The target is the bacterial acid stress chaperone HdeA.

Target sequence: MASGDAHAGAHSSSHKVSAKTTCEEFLGLDESFQPEAVSWAVAYDAEGDPVAESVDVEGIETVIPFVIEECKKAPKETFWQKVKAEMKKL

Starting nanobody, numbered sequentially along the chain: QVQLQESGGGLVQPGGSLRLSCAASGSISRIVAMGWYRQTPGNQRELVATIDRDGRTIYADSLKGRFTISRENAENTVYLQMNSLKPEDTAIYYCKYALRVGRNTLRVYWGQGTQVTVSS

Predicted starting complex, target first:
Amino acid sequence: MASGDAHAGAHSSSHKVSAKTTCEEFLGLDESFQPEAVSWAVAYDAEGDPVAESVDVEGIETVIPFVIEECKKAPKETFWQKVKAEMKKL
Amino acid sequence: QVQLQESGGGLVQPGGSLRLSCAASGSISRIVAMGWYRQTPGNQRELVATIDRDGRTIYADSLKGRFTISRENAENTVYLQMNSLKPEDTAIYYCKYALRVGRNTLRVYWGQGTQVTVSS
């Protein structure tokens, strides 16, 4: 039986993000994968460890357009910092 | 509970304008963002415009320059001014409010939708 991973003809390894990912790198991701990148930035700390608490799905959805716009203004800053700043404003 | 009341949709000729309104009433807590989405049959709802507490506005790239979102803070109302309407703007338009209802909890409310039809 095929595994439960995301093997359905698509491979997501080309959409890697980290705490050092720049805004211009984030903006270069396929638009369909940008929400996943934002979710990761909310769910993990700077060391890449998952935070212990549940993720605010509605907060993630709310900030995505603002993160994109703020990243356009500051392409050399980290995307991670922009996500955290926008989530804090909620 | 929060109730959203949309108005302003209708039938308009290409090149025309419409102004949509969405008023929130009920137990209105802190509003963190308001917006407009649209949907055509068989497709997902797509963002049209959103505005946050500080007045920052975001528009879908395909609509740049034709639509303007604004809000009336004293009335908990968000507006969408739609100019230079095209047949491809035909859709059901929904307003969306995101409210802070707890320390780590947002709640999203959607309007009932208002039909916009752009046809010759």

All structures and outcomes here come from computation, not from experiment.

What happens if the nanobody's threonine 50 goes to lysine and arginine 100 to leucine?

Prediction: Binding is greatly reduced, and the variant has no reliable placement. Thr50 in CDR2 rests against the target's Pro65 and Phe66, a nonpolar patch that probably suits lysine poorly. Leucine also lacks the donors with which Arg100 in CDR3 hydrogen-bonds to the backbone of target Leu90.

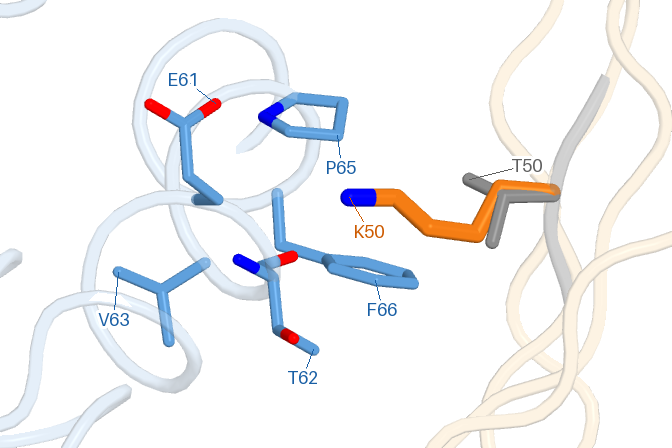
Threonine 50 to lysine near target Pro65 and Phe66, overlaid on the earlier pose, with the old side chain gray, the new orange and target residues blue. In every panel, a dashed line is a polar contact in that particular model; the text counts only contacts that most of the models share.

How about arginine 56 to asparagine with leucine 106 to phenylalanine?

Prediction: Binding is sharply reduced, leaving the pose uncertain. Arg56 in CDR2 lies against target Phe66 and forms salt bridges with Glu70 and Glu86, which neutral asparagine cannot do. In CDR3, phenylalanine may be too bulky for Leu106's place beside target Glu58 and Gly59.

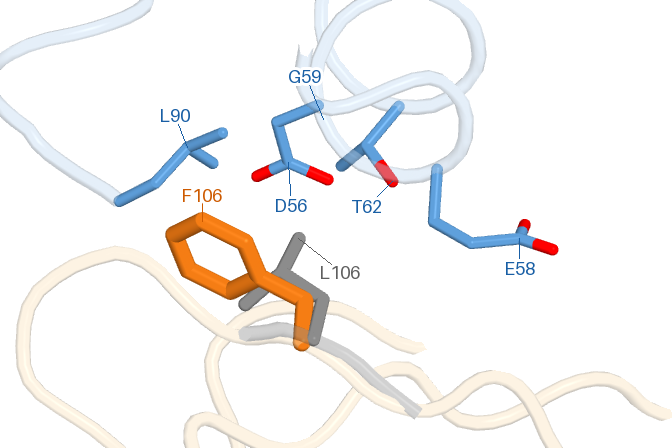
Leucine 106 to phenylalanine, overlaid on the earlier pose near target Glu58, Gly59 and Leu90.

What do valine 32 to methionine and isoleucine 58 to tyrosine do?

Prediction: They leave binding much reduced, with no dependable pose. Val32 in CDR1 meets target Leu90, while Ile58 in CDR2 covers target Pro65, Phe66 and Glu69. Both replacements are larger, so crowding is plausible.

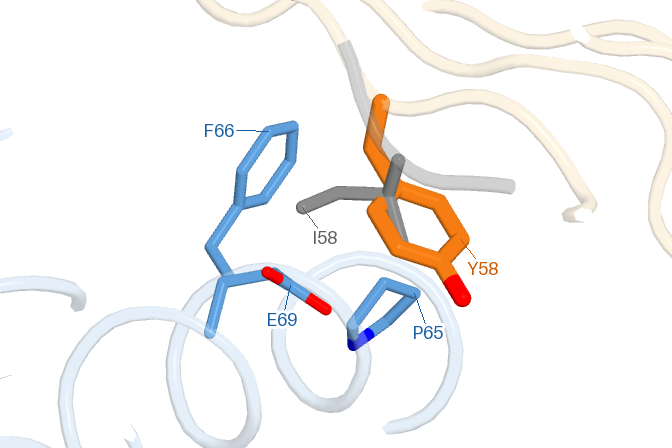
Isoleucine 58 to tyrosine beside target Pro65, Phe66 and Glu69.

Next, what of isoleucine 58 to arginine with arginine 100 to methionine?

Prediction: Binding is strongly reduced and the placement is unclear. Arginine might complement target Glu69, but it also brings charge to the rings of Pro65 and Phe66. Methionine cannot supply Arg100's hydrogen bond.

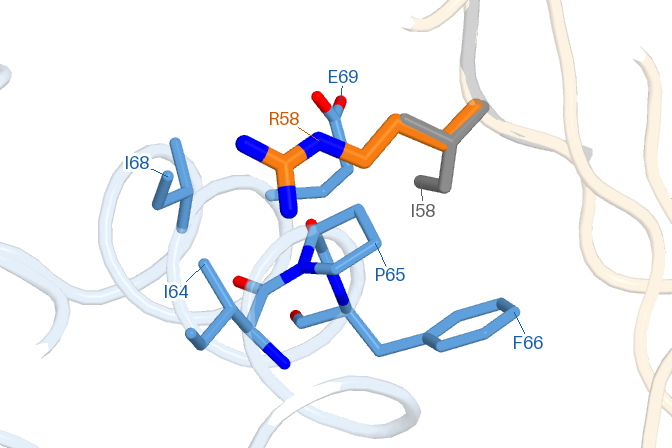
Isoleucine 58 to arginine, overlaid on the earlier pose near target Pro65, Phe66 and Glu69.

How does aspartate 52 to methionine fare alongside asparagine 104 to histidine?

Prediction: Binding is reduced, without a trustworthy pose. Asp52 in CDR2 contacts target Phe66, and Asn104 in CDR3 only grazes target Asp56. Methionine would ordinarily suit an aromatic neighbour, so these contacts offer no clear explanation.

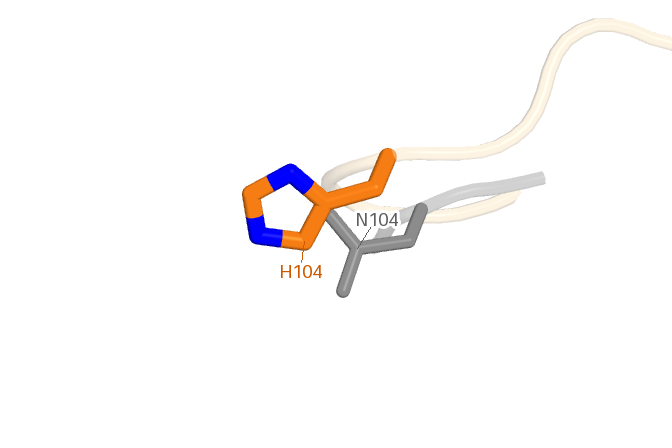
Asparagine 104 to histidine, overlaid on the earlier pose, with no target residue close enough to draw.

What follows from arginine 56 to lysine and asparagine 104 to lysine?

Prediction: The result is reduced binding and an unresolved pose. Lysine keeps the charge facing target Glu70 and Glu86, but lacks arginine's broad, flat tip, which may matter beside Phe66. The edit at 104 could also contribute.

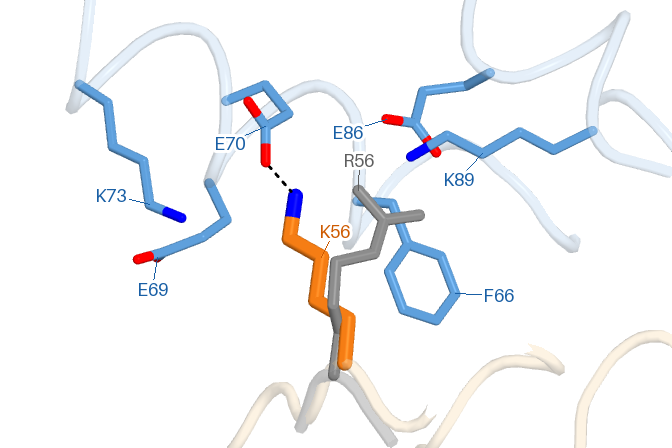
Arginine 56 to lysine among target Phe66, Glu70, Glu86 and Lys89.

And threonine 105 to serine with arginine 107 to lysine?

Prediction: Binding is improved, and this variant becomes the working design. Neither CDR3 position touches the target consistently, before or after. Elsewhere, the nanobody's Arg53 gains a hydrogen bond to the backbone of target Lys89, and Leu106 reaches target Leu90. The effect may be indirect, through loop shape.

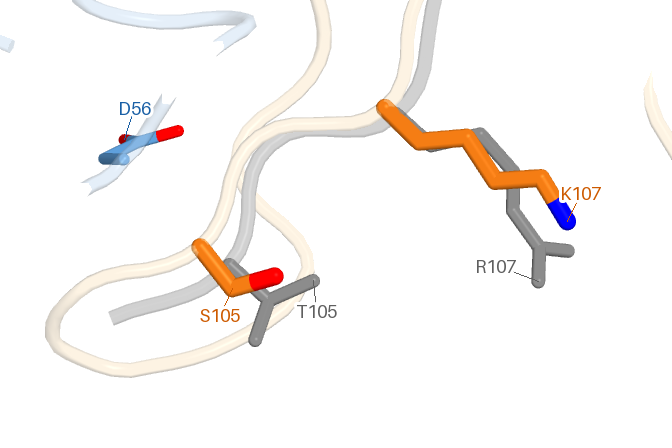
Threonine 105 to serine and arginine 107 to lysine, with target Asp56.

Where do arginine 56 to phenylalanine and arginine 100 to lysine lead?

Prediction: Binding is heavily reduced from the working design, and no pose is convincing. Phenylalanine could meet target Phe66 but cannot form salt bridges with Glu70 and Glu86. Lysine may not reproduce the way Arg100 lies along target Leu90 and bonds to its backbone.

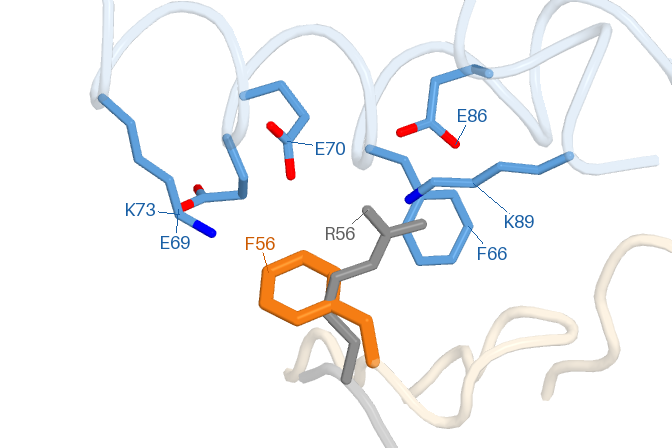
Arginine 56 to phenylalanine near target Phe66, Glu70 and Glu86.

What about arginine 30 to tyrosine with leucine 106 to isoleucine?

Prediction: Binding is improved, and both edits carry forward. Ile106 keeps leucine's contacts with target Glu58, Gly59 and Leu90, leaves Thr62, and settles against Asp56 with a hydrogen bond from its own backbone. The backbone of the nanobody's Val108 now bonds to target Glu58. Isoleucine favors extended chain, which may align this stretch of CDR3.

There are losses too. Tyr30 in CDR1 makes no lasting contact where arginine bonded to the backbone of target Leu90, and Arg53's hydrogen bond disappears.

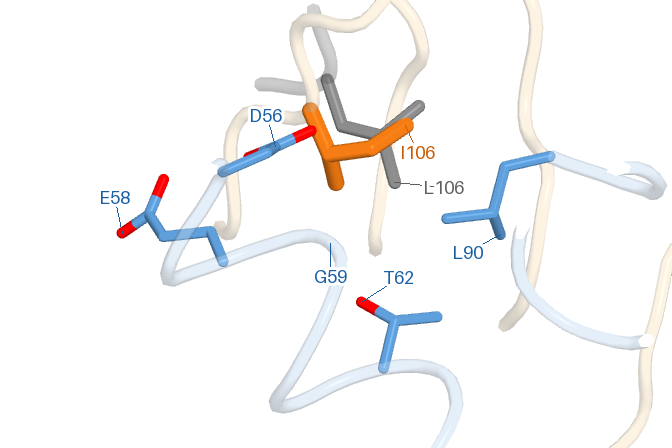
Leucine 106 to isoleucine beside target Asp56, Glu58, Gly59 and Leu90.

How do threonine 50 to valine and aspartate 52 to asparagine compare?

Prediction: Binding is greatly reduced. Both positions still touch target Phe66, but Val50 loses Pro65, and Val108's backbone bond to target Glu58 goes. Since the shapes hardly change, threonine's hydroxyl or aspartate's charge may help hold the nanobody in position.

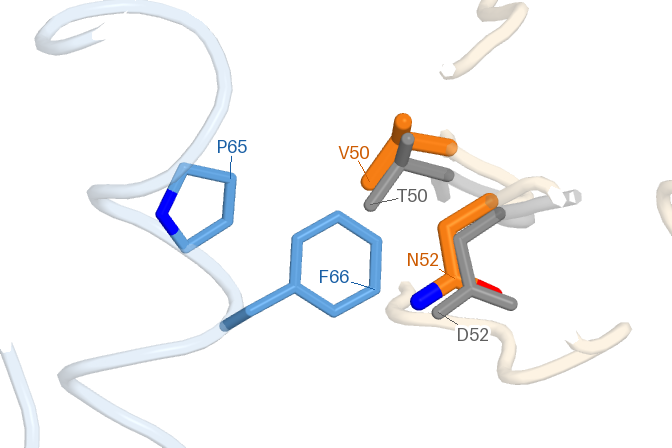
Threonine 50 to valine and aspartate 52 to asparagine beside target Pro65 and Phe66.

What comes of isoleucine 58 to valine and valine 108 to isoleucine?

Prediction: Improved binding makes this the working design. Val58 still covers target Pro65, Phe66 and Glu69, and Ile108 keeps both the contact and the backbone bond with target Glu58. A subtly better fit is possible, but the unchanged partners do not explain the gain.

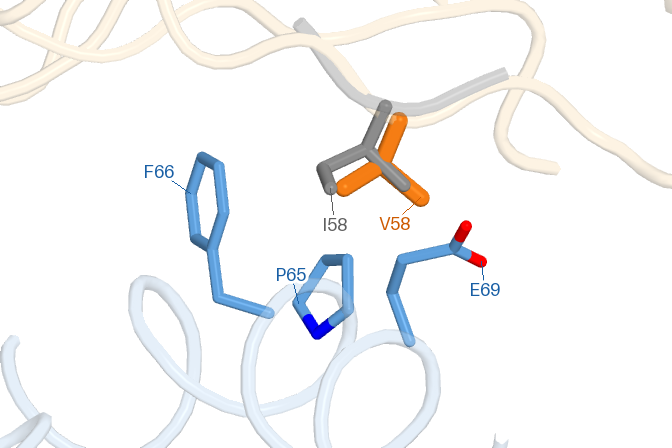
Isoleucine 58 to valine against target Pro65, Phe66 and Glu69.

What if aspartate 52 goes to glutamate and isoleucine 106 to valine?

Prediction: Binding is reduced. Glu52 stays on target Phe66 and gains a salt bridge with Lys89, but approaches the like-charged Glu86. The shorter Val106 retains its backbone bond to target Asp56 yet no longer nestles against Asp56 or Leu90. Ile108's backbone bond is lost as well, suggesting a looser CDR3.

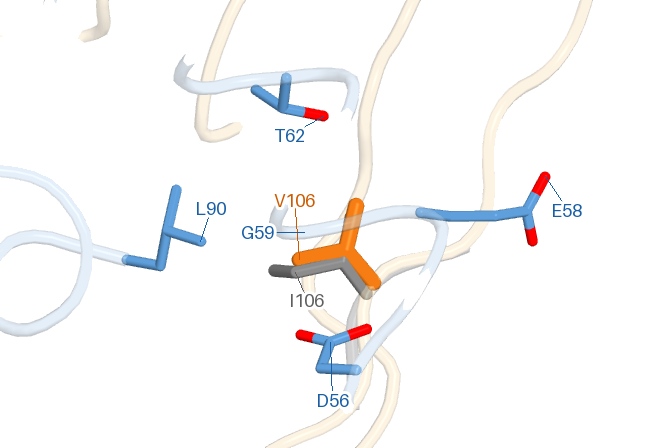
Isoleucine 106 to valine near target Asp56, Glu58, Gly59 and Leu90.

How does aspartate 52 to glutamate do with asparagine 104 to tyrosine?

Prediction: Binding is markedly reduced, with the placement in doubt. Glutamate may again come too near target Glu86, while tyrosine adds bulk where Asn104 only brushes target Asp56. Their effects cannot be separated.

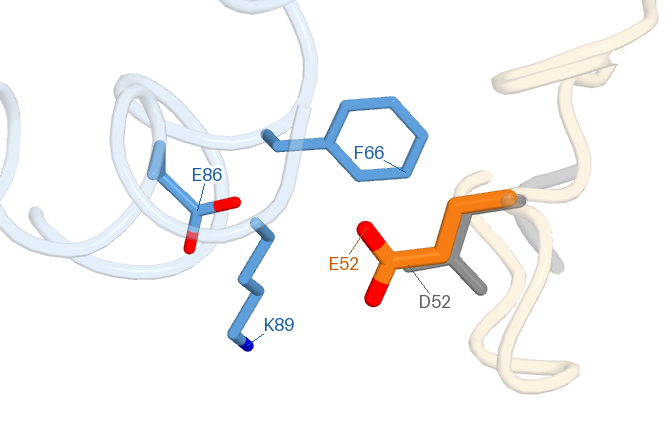
Aspartate 52 to glutamate near target Phe66, Glu86 and Lys89.

And aspartate 52 to glycine with isoleucine 106 to tryptophan?

Prediction: Here binding is sharply reduced. Gly52 scarcely reaches target Phe66, and the nanobody's Arg56 loses that ring too, suggesting Asp52 helps position it. Trp106 keeps its backbone bond to target Asp56 but no longer fits against that residue, and Ile108's backbone bond breaks.

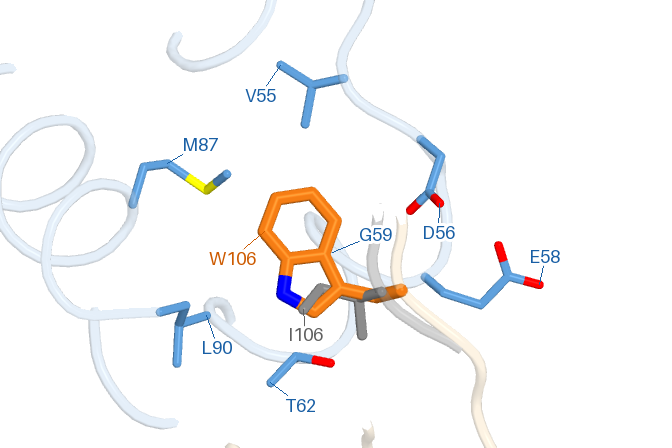
Isoleucine 106 to tryptophan among target Asp56, Glu58, Gly59 and Leu90.

What is the effect of arginine 100 to phenylalanine with isoleucine 106 to leucine?

Prediction: Binding is much reduced, and the pose is unreliable. Phenylalanine cannot hydrogen-bond to the backbone of target Leu90, and leucine may forfeit Ile106's hold on target Asp56. Earlier designs had a defined pose with Leu106, so suspicion falls more on position 100.

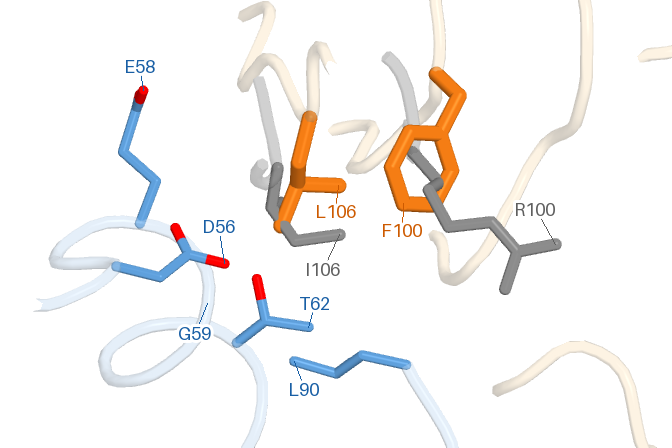
Isoleucine 106 to leucine and arginine 100 to phenylalanine, overlaid on the earlier pose near target Asp56, Glu58 and Leu90.

How does arginine 56 to lysine fare with lysine 107 to histidine?

Prediction: Binding is strongly reduced. Lys56 preserves the Phe66 contact and the salt bridges with target Glu70 and Glu86, so those alone are not enough. His107 loses lysine's faint touch on target Glu58, and Ile108's backbone bond goes. The trouble may lie partly in CDR3.

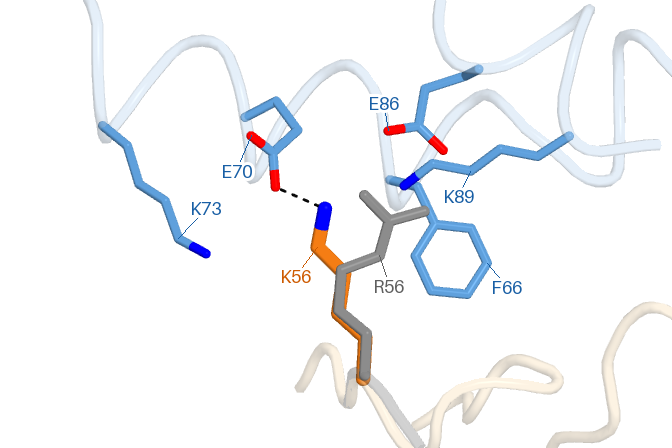
Arginine 56 to lysine beside target Phe66, Glu70, Glu86 and Lys89.

What about serine 105 to aspartate with isoleucine 108 to arginine?

Prediction: Binding is reduced. Arg108 forms salt bridges with target Glu58 and Glu61 but gives up the backbone bond to Glu58, and the nanobody's Ala98 leaves target Thr62. Asp105, like serine, only skims target Asp56, now with a matching charge. Exposed salt bridges may be poor compensation for a close fit.

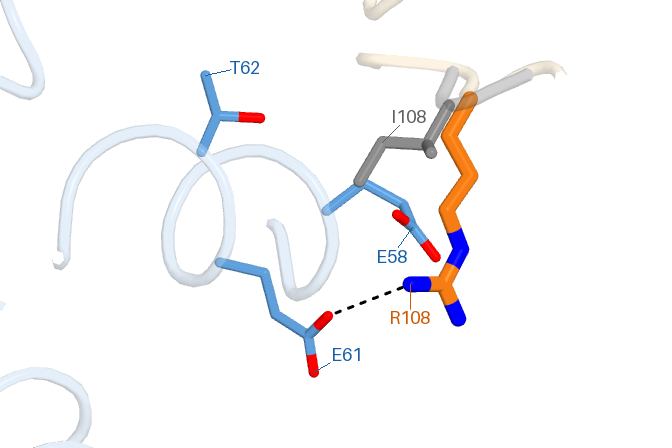
Isoleucine 108 to arginine near target Glu58, Glu61 and Thr62.

The best design overall carries arginine 30 to tyrosine, isoleucine 58 to valine, threonine 105 to serine, leucine 106 to isoleucine, arginine 107 to lysine and valine 108 to isoleucine. Its predicted binding is greatly improved over the start, and its interface is modelled with confidence.

Final sequence: QVQLQESGGGLVQPGGSLRLSCAASGSISYIVAMGWYRQTPGNQRELVATIDRDGRTVYADSLKGRFTISRENAENTVYLQMNSLKPEDTAIYYCKYALRVGRNSIKIYWGQGTQVTVSS

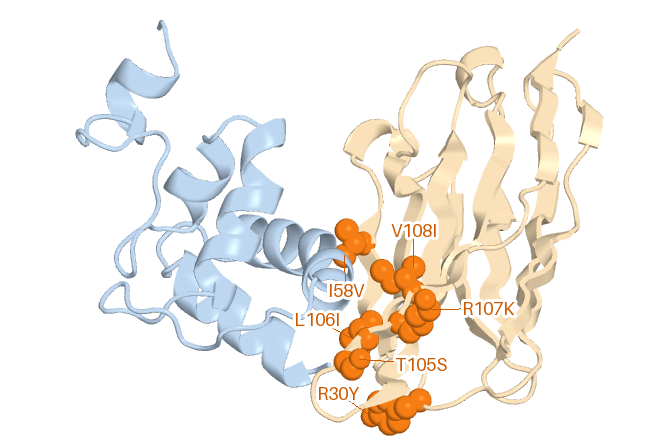
The final complex, with the target pale blue, the nanobody pale orange and side chains that differ from the start as orange spheres.

So what does HdeA want from a binder? Every variant paired its edits, so individual preferences remain inferences. Over the target's Pro65 and Phe66, the predictions favor compact side chains: the nanobody's Thr50, Asp52 and Val58, with framework Leu47 alongside. They favor Arg56 for reaching target Glu70 and Glu86, while framework Asp61 pairs with target Lys72.

At target Leu90, they favor Val32 for nonpolar contact and Arg100 for a hydrogen bond. Along target Asp56 to Thr62, they favor Ala98 and the branched, nonpolar Ile106 and Ile108, whose backbones bond to Asp56 and Glu58.

The predictions argue against replacing Asp52, Arg56 or Arg100, putting aromatic bulk at nanobody position 58 or 106, and adding salt bridges at the expense of the close fit and backbone hydrogen bonds of CDR3.